Q: How can a nanobody grip a surface where acidic side chains sit among hydrophobic ones, with a strand's polar backbone alongside? Covering the hydrophobic parts can strip water from groups that then need new partners. The target is a bacterial type II toxin of the RelE/ParE family.

Target: MTWEVQLTPYAEAELLALPADMRSRFLHVAELLAEFGPQRIGMPHVRHLEGKLWEIRMTGRDGIARAIYFARAEQRLVVLHVFAKKTQKTPRRAIETAYCRMKED

Starting nanobody: QVQLVETGGGLVQPGGSLRLSCAASGFTFSDHGMGWARQVPGKGLEWVSRILLSGSITYQDSVKGRFTISRDNAKSTVYLQMNSLKPEDTAVYYCAKRGIIRGRLDYLWGQGTQVTVSS

The predicted pose of the binder on its target:
């Protein structure tokens, strides 16, 4: 059974702002999640963060990006926040953003 | 300006073969999953085959063993080799590109090419 992958409007805008190679890496993992489901996909593609939150890992030669998502009922994955990691900046801020967006979802 | 243009359709006798091609432009072809769907007369659109960026390939059960999807990233082209064609394979065949459409992982479609399998 396939899963639907969707993004909040904020997350879609954030994804579109990333370089093309990072958008392609996102699509790669999203396809795996849609076809096999989140329970069958793990490292190096995704990692559990905390609670309901997971992250898609988008790693390139000159940078990294992450997309925070959660699983909803009826086999839907909702991407809440997409961001580049350009420093040692804390994932806590990104996790807080995702929680805020999840509450509004 | 994404364009998907299917060619290679036509009239063929049962048991025959056709090779469909889909020329893609307006995006970095190698970065996207691709697929084929068909619209059978009097019925809705149905998936035929997908080739994911991961390399995974899927087929509709009714075409397994007869149809083969492949891609050539250098030519920005996806193919569907159709062997042992049957009258029920008669349809308009559409090429599809994976992408984010209105906030959802979904497909964009090409113009379509007619395949008719008839005596």
């Amino acid at each position: 059974m396939t899963w639907e992958v969707q993004l909040t409007p904020y997350a879609e805008a954030e994804l579109l702002a990333l370089p093309a190679d990072m958008r392609s890496r996102f699509l790669h993992v999203a396809e795996l999640l849609a076809e096999f489901g989140p329970q069958r996909i793990g490292m190096p593609h995704v990692r559990h963060l905390e609670g309901k939150l997971w992250e898609i890992r988008m790693t390139g030669r000159d940078g990294i990006a992450r997309a925070i998502y959660f699983a909803r009922a009826e086999q839907r994955l909702v991407v809440l926040h997409v961001f580049a990691k350009k420093t040692q900046k804390t994932p806590r801020r990104a996790i807080e953003t995702a929680y805020c967006r999840m509450k509004e979802d | 300006q994404v364009q998907l243009v299917e060619t290679g359709g036509g009239l063929v006798q049962p048991g025959g073969s056709l090779r469909l091609s889909c020329a893609a432009s307006g995006f970095t072809f190698s970065d996207h999953g691709m697929g084929w769907a068909r619209q059978v007369p009097g019925k809705g659109l149905e998936w035929v085959s997908r080739i994911l960026l991961s390399g995974s390939i899927t087929y509709q059960d009714s075409v397994k063993g007869r149809f083969t999807i492949s891609r050539d990233n250098a030519k920005s082209t996806v193919y569907l080799q159709m062997n042992s064609l049957k009258p029920e394979d008669t349809a308009v065949y559409y090429c599809a590109k994976r992408g984010i459409i209105r906030g959802r992982l979904d497909y964009l479609w090409g113009q379509g090419t007619q395949v008719t399998v008839s005596s």

A: Structures and outcomes here are all computed, so any effect on binding may be mistaken. Numbering runs sequentially along each chain, without an antibody scheme. Each step mutates the parent, the best binder so far.

Q: What about G103M in CDR3? The glycine's backbone hydrogen-bonds to target L7 and E12.

A: That is a large predicted loss. No reliable pose emerges, so contacts cannot explain it.

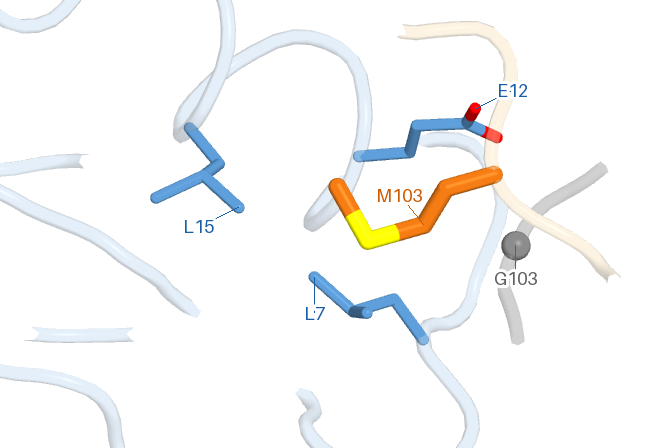
G103M near target L7, E12 and L15, with the old residue gray, the new orange and the target's blue. The close-ups each come from a single predicted structure, whose polar contacts are dashed; only those that persist from model to model count as bonds in the text.

Q: And S54D in CDR2, where serine grazes target H28 and L32?

A: Probably a predicted loss. Aspartate rests against H28, perhaps paying to shed water without gaining a salt bridge.

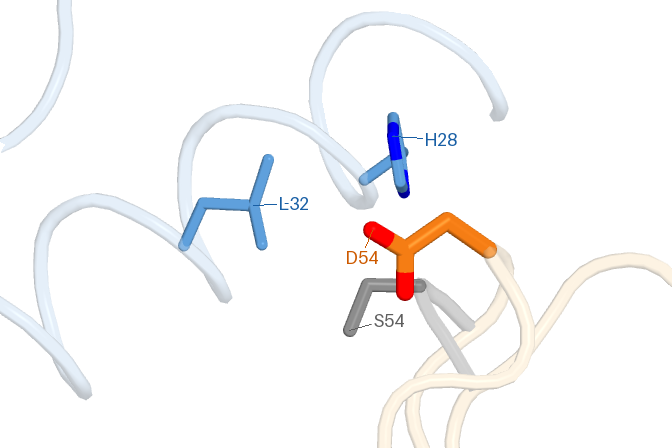
S54D beside target H28 and L32.

Q: What if L52F comes with G99V? The leucine lies against target E31 and E35, and the glycine brushes target L27.

A: The prediction hardly moves, so the parent stays. Phenylalanine adds target F36 to those contacts, with no evident net benefit, while valine still only brushes L27.

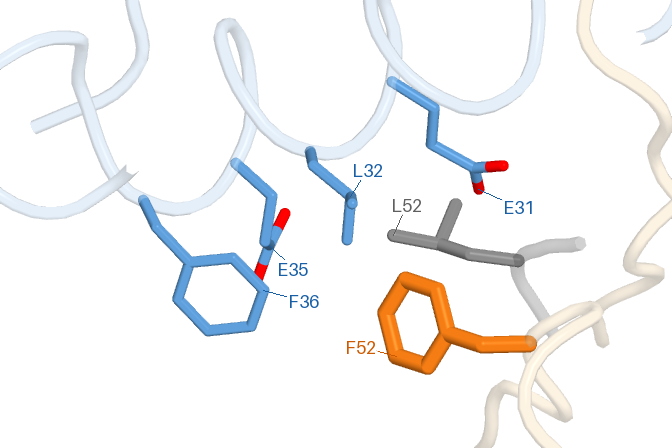
L52F with target E31, L32, E35 and F36.

Q: How about I57L with R98P? The isoleucine makes no lasting contact, while the CDR3 arginine forms a salt bridge with target E31.

A: A predicted gain makes this the parent. Proline sits against E31, binder Y107 now hydrogen-bonds to that glutamate, and binder H32 bonds to target S24. Proline may shape the loop favorably, though this step cannot separate the mutations.

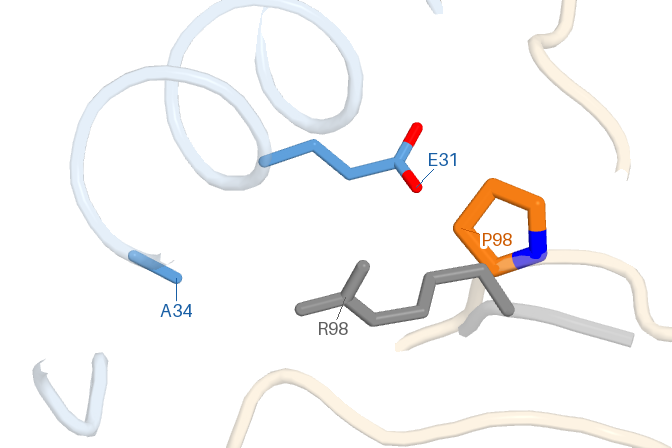
R98P near target E31 and A34.

Q: Then H32F with L52Y? The CDR1 histidine bonds to target S24, and the leucine now touches target E31 and F36.

A: Little change is predicted, and neither is kept. Phenylalanine meets target S24 and L27, and tyrosine meets target E31 and L32. Losing the hydrogen bond, and binder I100's contact with target F26, may offset the new packing.

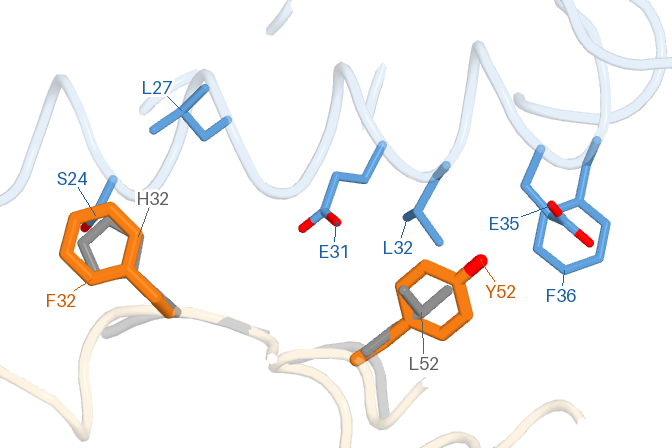
L52Y and H32F among target S24, L27, E31, L32, E35 and F36.

Q: And L52F alone, replacing that leucine against target E31 and F36?

A: It brings a predicted gain and joins the parent. The ring lies against target E31 and E35, perhaps covering their carbon stems better. The earlier neutral result involved both G99V and a different parent.

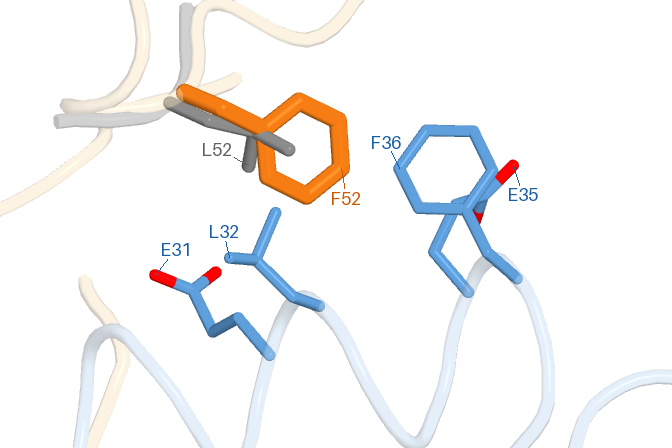
L52F beside target E31, L32, E35 and F36.

Q: What of H32I with Y107R? The old residues hydrogen-bond to target S24 and E31, respectively.

A: The predicted loss is large. Isoleucine touches S24 without bonding, and arginine finds no stable partner. Giving up both hydrogen bonds is a plausible cause.

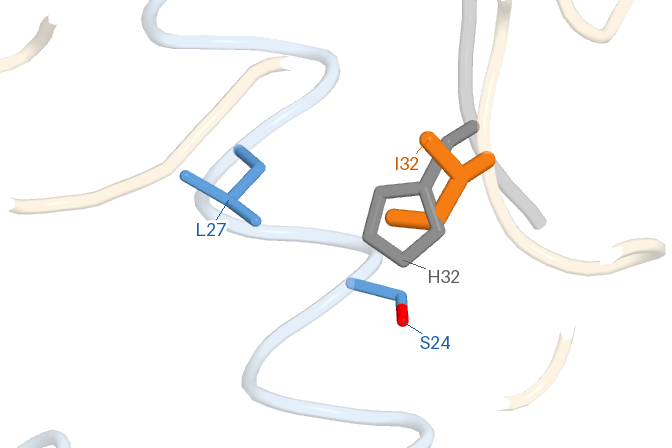
H32I near target S24 and L27.

Q: How do G103R and D106R fare? The glycine pairs with target L7's backbone, and the aspartate has no regular contact.

A: They come out about level in the prediction and are dropped. Binder R103 keeps the backbone pairing and reaches target P9 and E12, while R106 forms a salt bridge with target E4. Binder I100 loses E12, and exposed polar contacts may barely repay their desolvation.

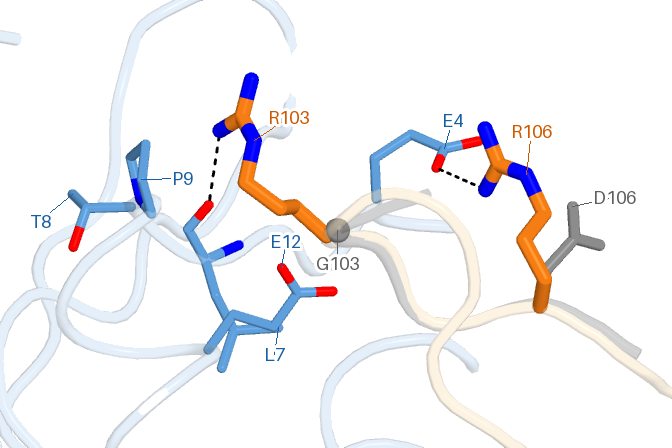
G103R and D106R with target E4, L7, T8, P9 and E12.

Q: What about P98V, where proline rests against target E31?

A: A loss is predicted. Valine still touches E31, but binder I100 loses target F26 and binder L105 loses E31, suggesting that proline helps position its loop neighbors.

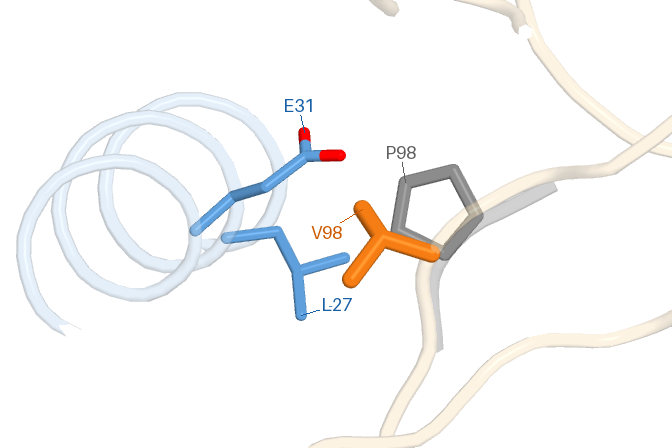
P98V near target L27 and E31.

Q: And Y107K, replacing the tyrosine that bonds to target E31?

A: This gives a large predicted loss. Lysine forms a salt bridge with E31, but binder R50 loses its own. The positive charges may compete, whereas neutral tyrosine can share the carboxylate.

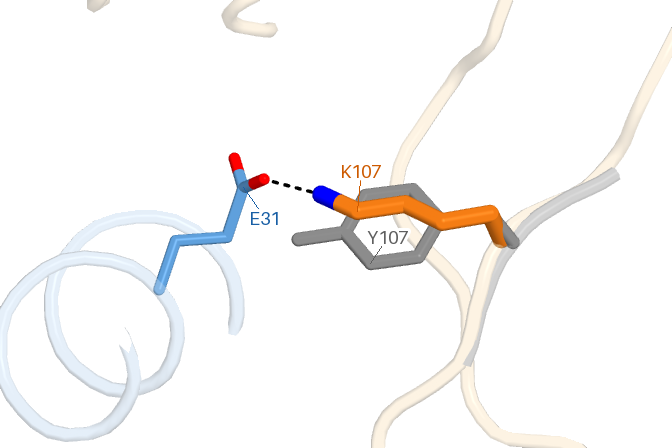
Y107K beside target E31.

Q: What happens with R50Y and I100L? The arginine pairs with target E31 and E35, and the isoleucine nestles among target L7, E12, F26 and L27.

A: Together they cause a large predicted loss. Tyrosine touches target M1 and bonds to E31, while leucine contacts target L7, L15 and L27. The arginine's salt bridges vanish, as do the hydrogen bonds from binder H32 and Y107. Lost charge, altered shape or both could be responsible.

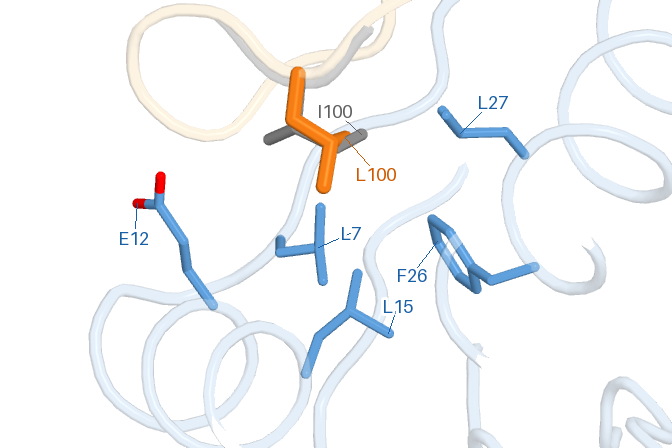
I100L among target L7, E12, L15, F26 and L27.

Q: And D31T with P98Y? The aspartate touches target S24, and the proline target E31.

A: Here the prediction is a large loss. Threonine bonds to S24, and tyrosine covers target A30 and E31. However, binder H32 loses its bond, and binder I100 and L105 lose some packing, so the bulky ring may displace its neighbors.

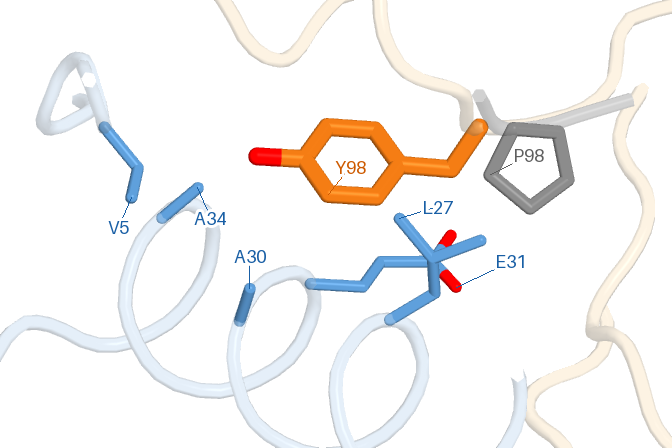
P98Y with target V5, L27, A30, E31 and A34.

Q: How about P98K with Y107S? Both old residues contact target E31.

A: The pair yields a predicted loss. Lysine lies against E31 without a salt bridge, and serine makes no steady contact, probably being too short.

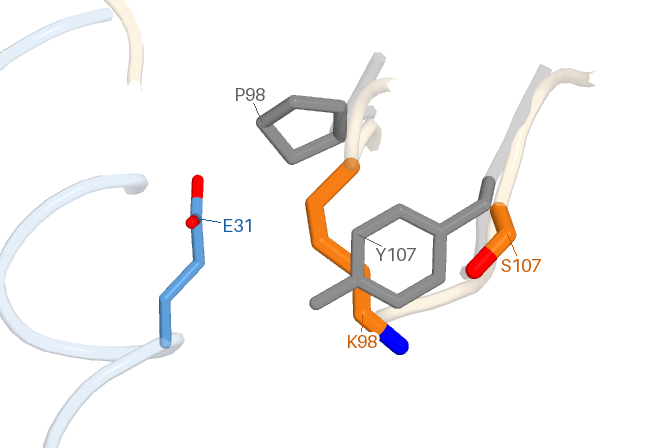
P98K and Y107S around target E31.

Q: What does P98R do, restoring the original residue where proline meets target E31?

A: A large predicted loss follows. Arginine touches E31 without a salt bridge, and binder R50 loses its bridge there. CDR1 gains backbone bonds to target H28 and E31, while binder H32 trades target S24 for L27. This supports proline's part in the earlier gain, possibly through organizing nearby contacts.

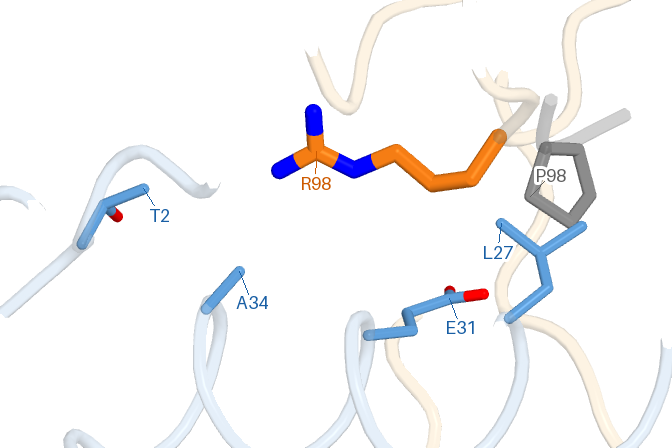
P98R near target T2, L27, E31 and A34.

Q: And L105K? The leucine pairs with target V5's backbone and leans on target A30 and E31.

A: It suffers a large predicted loss. The binder sits differently, and lysine has no lasting contact. This spot probably resists burying a charge.

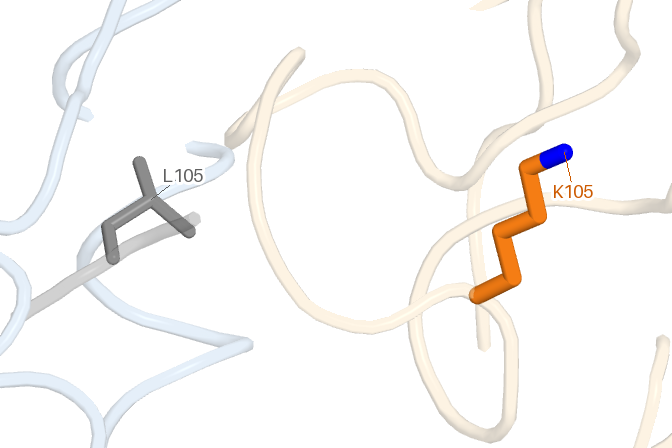
L105K, with the old binder laid onto the new pose.

Q: What about H32F with G99V? The histidine bonds to target S24, and the glycine skims target L27.

A: The result is a predicted gain, and both are kept. Phenylalanine contacts S24 and L27, valine still only skims L27, and binder T58 reaches target F36. Added hydrophobic packing may explain it, but neither mutation is tested alone, and each also appears in a neutral pair.

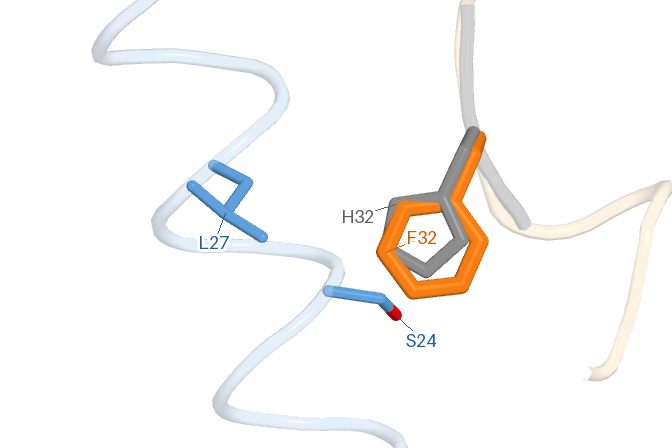
H32F beside target S24 and L27.

Q: Which design is best overall?

A: The one carrying H32F, L52F, I57L, R98P and G99V. It shows a large predicted gain over the start, with a confidently modelled interface.

Its sequence: QVQLVETGGGLVQPGGSLRLSCAASGFTFSDFGMGWARQVPGKGLEWVSRIFLSGSLTYQDSVKGRFTISRDNAKSTVYLQMNSLKPEDTAVYYCAKPVIIRGRLDYLWGQGTQVTVSS

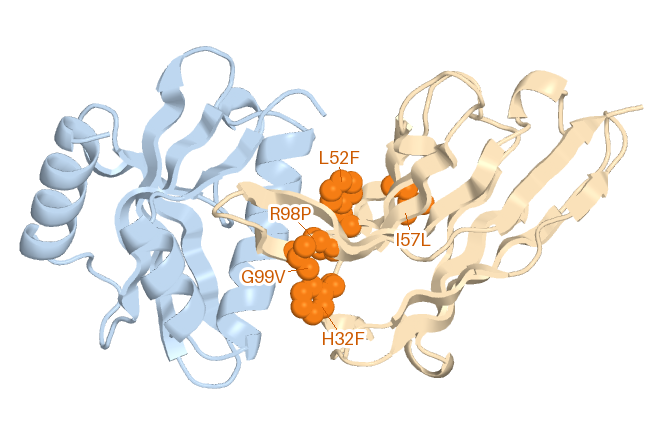
The final complex, with the target pale blue, the binder pale orange and side chains changed from the start as orange spheres.

Q: So what does this target want from a binder?

A: The predictions favor surrounding target E31 with complementary binder residues: R50 for a salt bridge, Y107 for a neutral hydrogen bond, and aromatic F52 and compact P98 for packing. They also favor hydrophobic I100 against target L7, F26 and L27, and L105 against target V5 and A30. Binder F32, in company with V99, suits target S24 and L27.

Along the strand, favored designs keep backbone bonds from binder positions 103 and 105, with R104 pairing with target E4. The predictions argue against methionine at 103, lysine at 105 or 107, and replacing P98 with valine or arginine. A new salt bridge alone is no assurance of a predicted gain, especially where it displaces an existing contact.